Fitting a nanobody to a streptococcal CheW-like domain

This site on a CheW-like domain-containing protein from Streptococcus poses a mixed chemical problem. Greasy side chains lie among charged ones, next to loops with exposed backbone. A binder has to cover the nonpolar surface while finding partners for the polar groups it takes away from water.

The target sequence is: MALNIVVDIPATIGSIFKFKEFRNKKKFNSDEIVGTSIVVFDSLGNEHIVVIDKLAEKLSVLNTLKVFDDVEFQDLQGKVYGTSREDSTSVQLRLALTADNIRKVD

The starting binder, a nanobody of 117 residues, is: QVQLQESGGGLVQAGGSLRLSCKASGISLSDAFVTWYRQAPGKERELVALIFPGDTTRTVDSVKGRFTISRDNVQNTVYLEMNNLKPEDTAVYYCNARKAYDPPKYWGQGTQVTVSS

Predicted complex (target, then binder):
């Protein structure tokens, strides 16, 4: 049975992020570009990667963004998942972030 | 009513030092993003240094090791300590502030820094 965990992202890490960079996201085991990964800092200075299922050229704001510009995401969502190593008895929880869009907050 | 006021600019010879201040009223800087920007004549405004609400700091590569940003919560002031100044640092320096959960961004009026060779 899978447990669906809803994360309140604004209450957890805030709604204003500082832009660092973006990268193309490739389809698994392929050179095909299927989306964009946005690297940002939260209010504590921690890095997060937010995946948007749109090509970078469809996100025109990216051409205007500079490092540490303020950004917000449309429909930012987080999914919690666990990771463990074969030689470990512990599970580390991770947060996968996705969004529909990004905008510069002026 | 929120106000930010920069001070501490002036004329200095290359290799010199200045400390800029950004004093705030109507907003607490203790839990805000506070950023120093500069704008040289004919150029776009560029970020220089940032202090996060969590007190993490960042500086751009062109000033790394020369400029330090800090916060004094008692004075509600953010400083930019500028050392080993170069003529290319000549610009109007502005501070701004924004809280993580509050869209409005507030700007100061700017303070001129002039570095002579």
């Amino acid at each position: 049975m899978a447990l669906n965990i809803v994360v309140d992202i604004p209450a957890t890490i805030g709604s204003i992020f500082k832009f660092k960079e973006f990268r193309n996201k490739k389809k698994f085991n392929s050179d095909e570009i299927v989306g964009t990964s946005i690297v940002v800092f939260d209010s504590l200075g921690n890095e997060h990667i937010v995946v948007i299922d749109k090509l970078a050229e469809k996100l025109s704001v990216l051409n205007t963004l500079k490092v540490f510009d303020d950004v917000e995401f449309q429909d930012l969502q987080g999914k919690v998942y666990g990771t463990s190593r074969e030689d470990s008895t512990s599970v580390q929880l991770r947060l996968a972030l996705t969004a529909d869009n990004i905008r510069k907050v002026d | 009513q929120v106000q930010l006021q920069e001070s501490g600019g002036g004329l200095v010879q290359a290799g010199g030092s200045l400390r800029l201040s950004c004093k705030a009223s109507g907003i607490s800087l203790s839990d805000a993003f506070v950023t120093w920007y500069r704008q040289a004549p004919g150029k776009e405004r560029e970020l220089v240094a940032l202090i996060f609400p969590g007190d993490t700091t960042r500086t751009v590569d062109s000033v790394k090791g020369r400029f330090t940003i800090s916060r004094d919560n008692v004075q509600n002031t953010v400083y930019l300590e500028m050392n080993n100044l170069k003529p290319e640092d000549t610009a109007v320096y502005y501070c701004n502030a924004r809280k993580a959960y509050d869209p409005p961004k507030y700007w100061g009026q700017g303070t001129q820094v002039t570095v002579s060779s």

Numbering runs sequentially along each chain and follows no antibody scheme. Every verdict on binding comes from a prediction of the interface, so structures and outcomes alike are computed, not measured. The starting design is the initial running best.

Variant 1 changes F to W at position 52 and T to G at position 56, both in CDR2. Predicted affinity decreases sharply, and no reliable pose emerges. Binder F52 had rested against target K18 and the stretch from F41 to G45, while T56 hydrogen-bonded to the backbone of target L44. Tryptophan may be too bulky here, but the missing threonine hydroxyl could also matter.

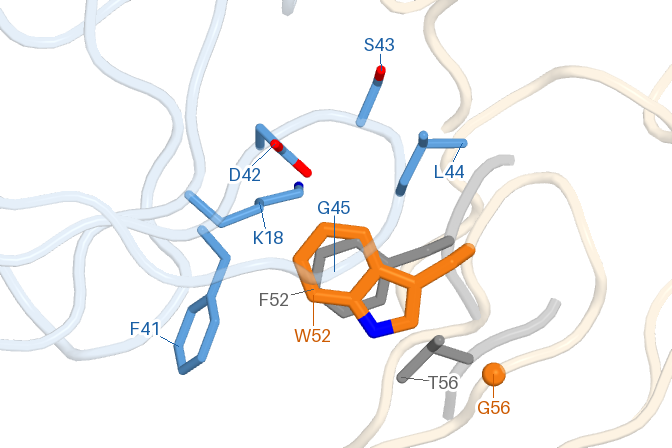
F52W and T56G near target K18 and F41 to G45, with old side chains gray, new ones orange and target residues blue. Only one of the repeated predictions is pictured each time, with dashes for its possible hydrogen bonds; a bond that most other predictions lack is treated as absent in the text.

Variant 2 changes L to W at position 50 in CDR2 and A to W at position 100 in CDR3. Predicted affinity is essentially unchanged. Binder W50 keeps target F68 but loses K18, while W100 spreads over target I16 to K18 and F41 to S43. The pose shifts, breaking a salt bridge between binder E44 and target K66, so gains and losses may cancel. Neither edit is kept.

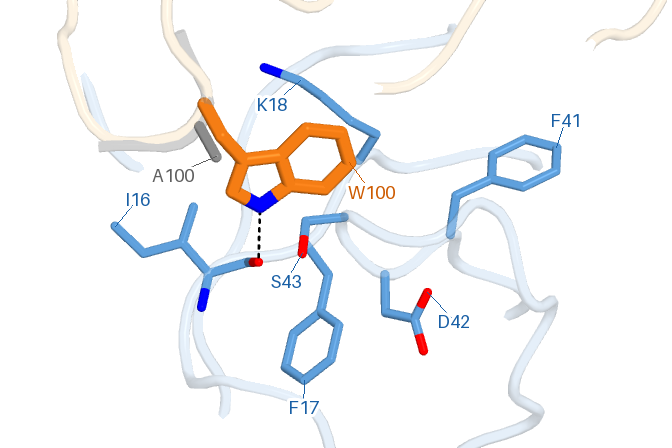
A100W with target I16 to K18 and F41 to S43, the old binder overlaid on the new pose.

Variant 3 changes F to Y at position 52 and Y to D at position 101 in CDR3. There is a large decrease in predicted affinity, with the pose left uncertain. Tyrosine adds a hydroxyl that may lack a partner, and aspartate replaces a ring that lay against target G14 with a charge. Either could be responsible.

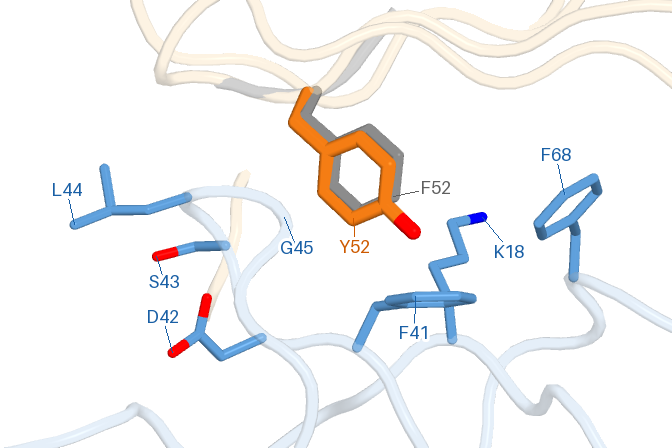
F52Y with target K18, F41 to G45 and F68.

Variant 4 changes F to W at position 52 and R to K at position 98 in CDR3. Predicted affinity decreases steeply, again without a dependable pose. Binder R98 had formed a salt bridge with target D70 and hydrogen bonds to the backbone of target V105 and D106. Lysine keeps the charge but lacks arginine's broad hydrogen-bonding head. Tryptophan at 52 is also a suspect, being shared with variant 1.

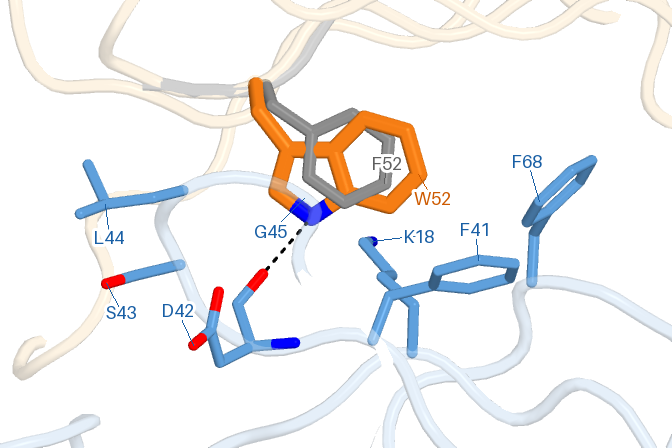
F52W among target K18, F41 to G45 and F68.

Variant 5 changes P to R at position 53 in CDR2 and Y to F at position 101. Predicted affinity increases. Binder P53 merely leaned on target S43, whereas R53 hydrogen-bonds to it through backbone and side chain and also reaches target L44. Unlike proline, arginine has a backbone NH to donate. Binder F101 gives up a hydrogen bond to the backbone of target P10 but lies against P10, I13 and G14. These gains apparently outweigh the bonds lost at binder G54, T56 and K105, and both edits enter the running best.

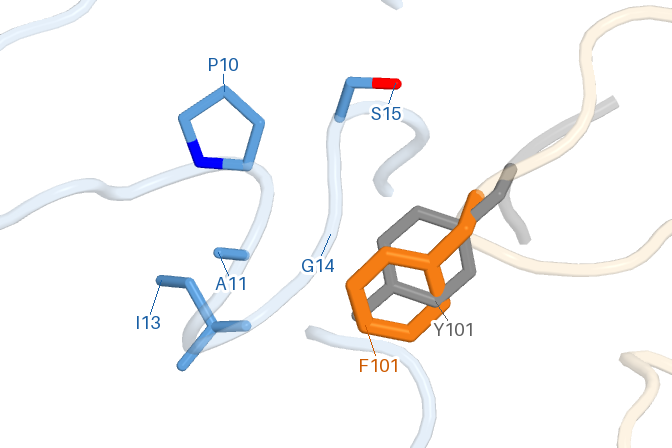
Y101F beside target P10, A11 and I13 to S15.

Variant 6 changes R to E at position 53 and A to S at position 100. The result is a decrease in predicted affinity. Binder E53 keeps the hydrogen bonds to target S43 but packs less against it, and S100 adds a hydrogen bond to target S15. With polar contacts also returning at binder T56 and K105, the contacts do not readily explain the decline.

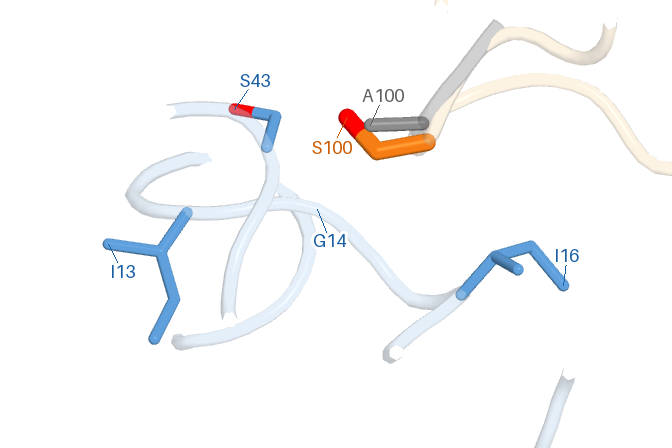
A100S near target I13, G14, I16 and S43.

Variant 7 changes F to M at position 33 in CDR1 and A to G at position 100. Predicted affinity increases, and this becomes the running best. Binder M33 holds target K18 and S43 but releases I16 and D42. Binder G100 loses the backbone bonds to target S15 and I16 and only grazes S43. However, binder F101 trades target P10 for T12, and binder D102 gains target G14. Glycine's flexibility may let CDR3 settle differently, though neither edit is tested alone.

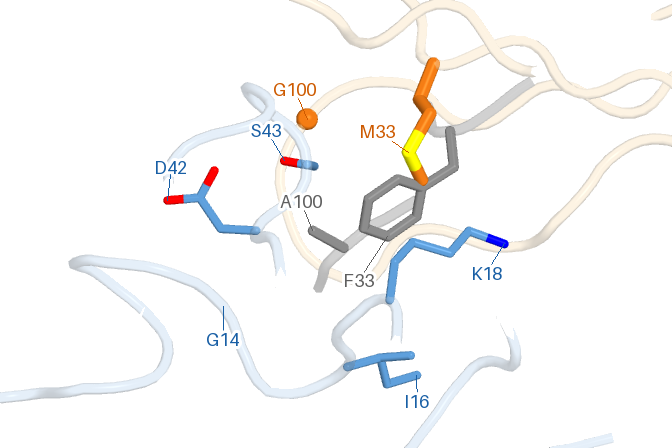
F33M and A100G with target G14, I16, K18, D42 and S43.

Variant 8 changes G to Q at position 54 in CDR2 and G to D at position 100. Here predicted affinity decreases. Binder Q54 makes fuller contact with target L44 than glycine did, but D100 still only skims target S43, and binder D102 loses target G14. Aspartate may restrict the loop while adding a charge with no partner.

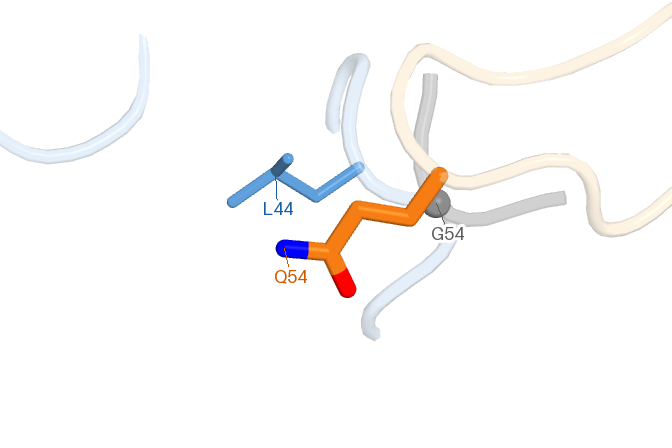
G54Q next to target L44.

Variant 9 changes G to F at position 54 and R to M at position 98. Predicted affinity decreases greatly. Binder F54 lies against target L44, but M98 finds no lasting contact. Removing the charge relieves a close approach to the positive target K18, yet it also removes the salt bridge to target D70. Binder D102 loses contacts with target G14 and S15 too, suggesting that arginine helps position CDR3.

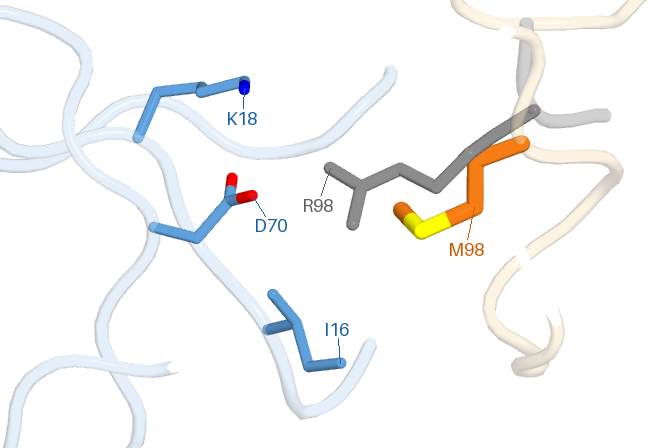
R98M with target I16, K18 and D70.

Variant 10 changes F to W at position 101 and D to W at position 102, both in CDR3. A large decrease in predicted affinity follows. Binder W101 keeps target I13 and G14 but loses T12. Binder D102 had hydrogen-bonded to target S15 and to the backbone of S15 and I16, and W102 replaces none of this. A small carboxylate probably suits that exposed backbone better than a bulky ring.

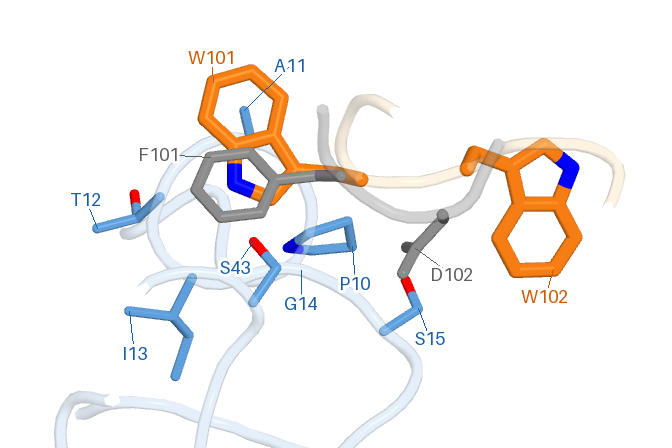
F101W and D102W with target P10 to S15 and S43.

Variant 11 changes M to E at position 33 and D to T at position 102. Predicted affinity decreases. Binder E33 gains a salt bridge with target K18 but also sits near the negative target D70, which may offset it. Binder T102 touches target S15 without any of aspartate's hydrogen bonds.

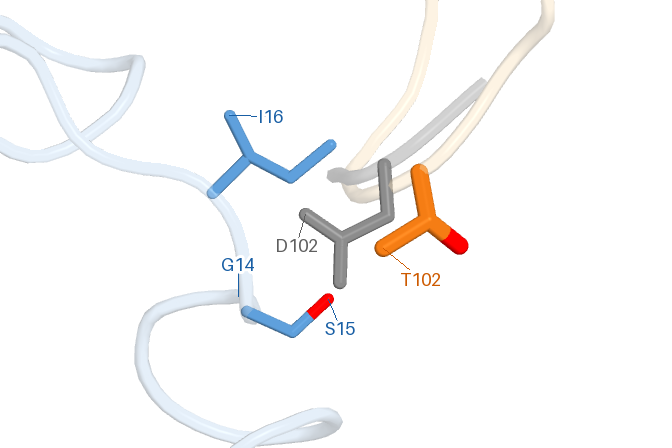
D102T beside target G14, S15 and I16.

Variant 12 changes L to S at position 50 and F to L at position 52. Predicted affinity decreases heavily, and the binder has no trustworthy placement. Binder L50 had covered target K18 and F68, and F52 had covered target F41 and S43 to G45. Shrinking both probably removes too much nonpolar contact.

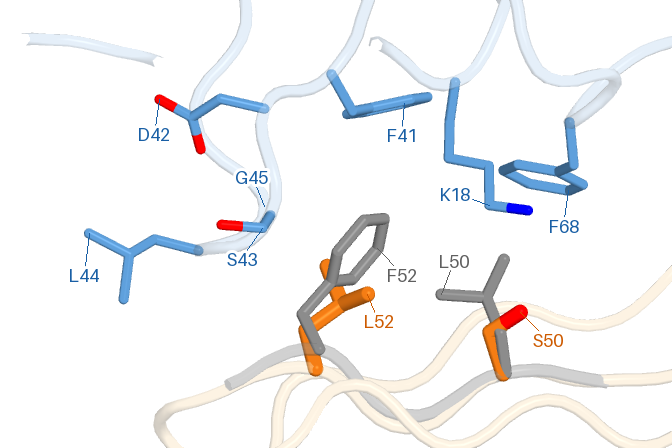
F52L and L50S with target K18, F41 to G45 and F68, the variant overlaid on the earlier design's pose.

Variant 13 changes G to N at position 100 and F to W at position 101. The pair decreases predicted affinity. Binder N100 makes no consistent contact, and W101 leaves target T12 and I13 for D42 and S43 while keeping G14. Binder D102 loses its bond to the backbone of target I16. The larger ring may fit less well in phenylalanine's place.

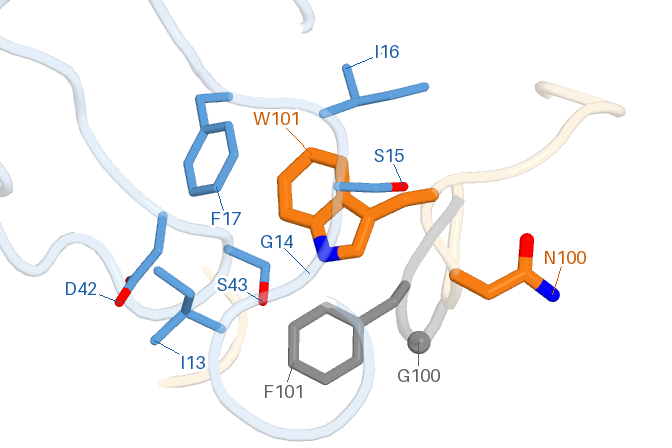
F101W and G100N with target I13 to F17, D42 and S43, the old binder overlaid on the new pose.

Variant 14 changes R to T at position 58 in CDR2 and R to F at position 98. Predicted affinity decreases by a wide margin. Binder T58 still meets target F68, while F98 exchanges the salt bridge to target D70 for nonpolar contact with target I16. Binder F101 slips off target T12 and I13, again suggesting that position 98 influences the rest of CDR3.

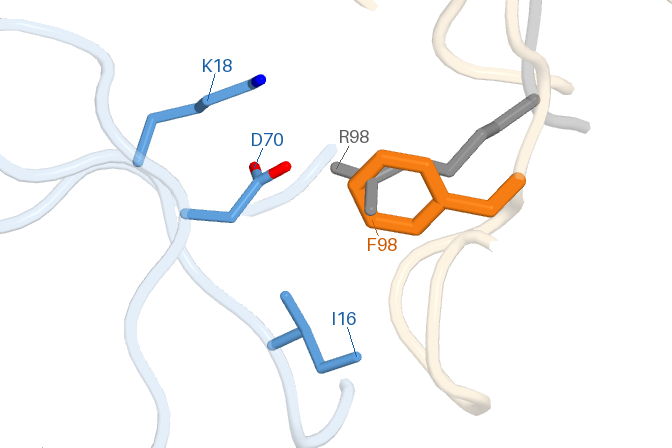
R98F with target I16, K18 and D70.

Variant 15 changes R to K at position 98 and D to E at position 102. The decrease in predicted affinity is large, although both charges are preserved. Binder K98 only brushes target I16 and misses D70, and E102 loses aspartate's hold on target G14 to I16. Side-chain length and shape appear to matter as well as charge.

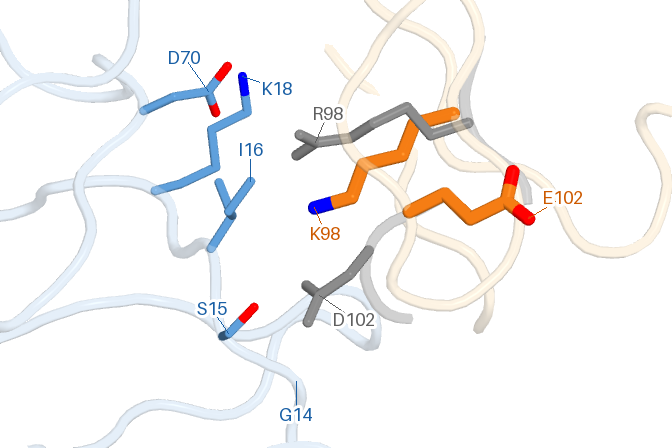
D102E and R98K with target G14 to I16, K18 and D70.

Variant 16 changes G to S at position 54 and P to E at position 104 in CDR3. Predicted affinity increases, making this the running best. Binder S54 hydrogen-bonds to the backbone of target L44, which glycine hardly reached. Neither residue at 104 makes steady contact, so any effect there is probably indirect. Binder R98 moves away from target K18 and bonds to the backbone of target I16, and binder F101 gains target L44, while binder D102 gives up contacts with target G14 and S15. Either edit could contribute.

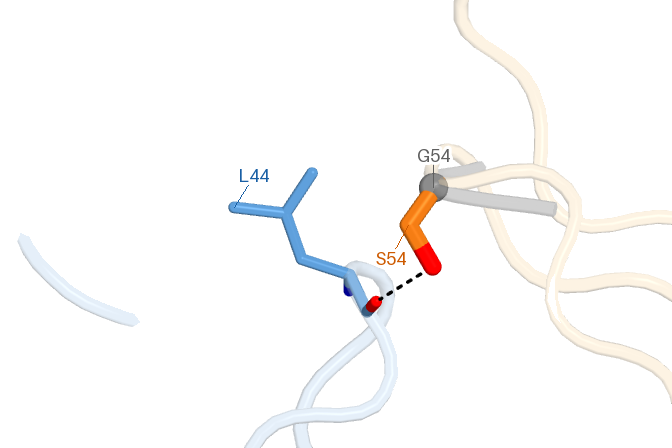
G54S next to target L44.

Variant 17 changes R to S at position 53 and R to M at position 58. Predicted affinity decreases. Binder M58 adds target F41 to its contact with F68. Binder S53 still hydrogen-bonds to target S43 but is too short to cover S43 and L44 as arginine does, a plausible source of the loss.

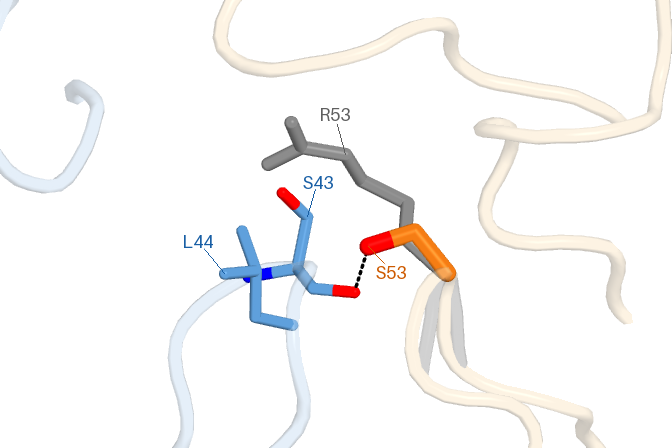
R53S beside target S43 and L44.

Variant 18 changes R to M at position 53 and S to P at position 54. This decreases predicted affinity. Binder M53 preserves the backbone bond and the packing against target S43 and L44, but loses arginine's other hydrogen bond to S43. Binder P54 has no hydroxyl and drops the bond to target L44. Packing alone seems insufficient along this loop.

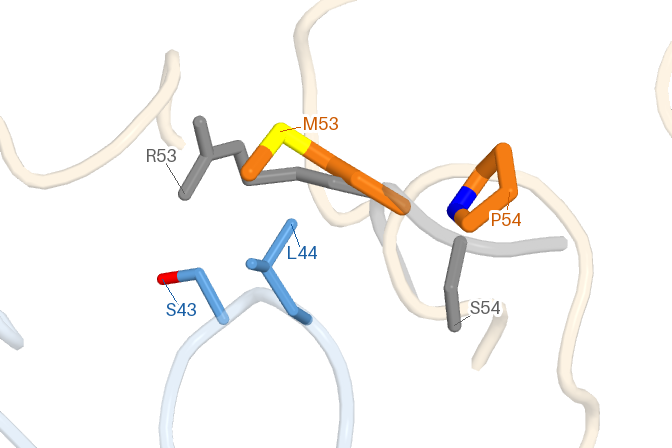
R53M and S54P with target S43 and L44.

Variant 19 changes R to S at position 53 and S to G at position 54. Predicted affinity decreases sharply. Binder S53 again loses the packing against target S43 and L44, and G54 loses the hydrogen bond to L44. The decline exceeds that of variant 17, which shares S53, hinting that the hydroxyl at 54 matters, although position 58 also differs.

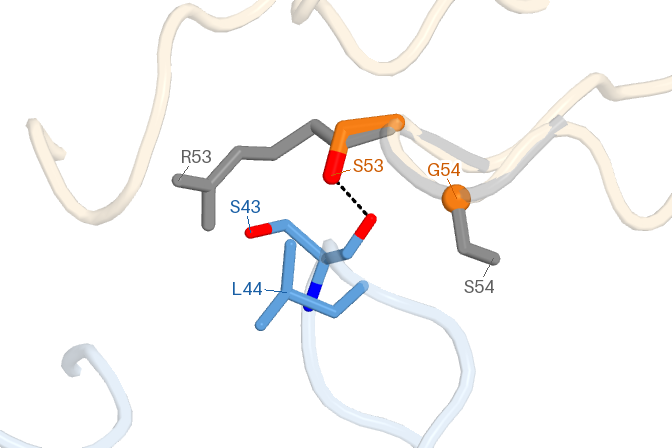
R53S and S54G with target S43 and L44.

The overall best is variant 16, whose predicted affinity is far higher than that of the start and whose modelled interface is confident. It carries M33, R53, S54, G100, F101 and E104.

Its sequence is: QVQLQESGGGLVQAGGSLRLSCKASGISLSDAMVTWYRQAPGKERELVALIFRSDTTRTVDSVKGRFTISRDNVQNTVYLEMNNLKPEDTAVYYCNARKGFDPEKYWGQGTQVTVSS

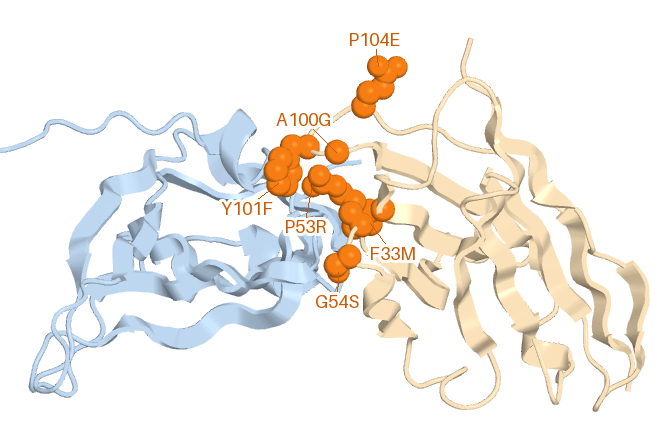
The whole final complex, with the target pale blue, the binder pale orange and side chains that differ from the start as orange spheres.

Because the edits came in pairs, the preferences at single positions remain inferences. Along target F41 to G45, the predictions favor phenylalanine at binder position 52, a long hydrogen-bonding arginine at 53 and a small hydroxyl at 54. Binder L47, L50 and R58 cover target F68, while target K18 meets the flexible, uncharged binder M33 and a hydrogen bond from binder Y37.

In CDR3, the predictions favor arginine at 98, glycine at 100 and phenylalanine at 101, against target T12 to G14. In the final model, binder R98 bonds to the backbone of target I16, binder P103 rests against I16, and binder K105 supplies the salt bridge to target D70. Aspartate at 102 fares better than the replacements tried, though its contacts do not persist in that model.

The predictions argue most strongly against replacing binder F52 or R98, even with similar residues. They also disfavor tryptophan at 101 or 102, polar side chains at 100, and giving up either packing or hydrogen bonds along target S43 and L44.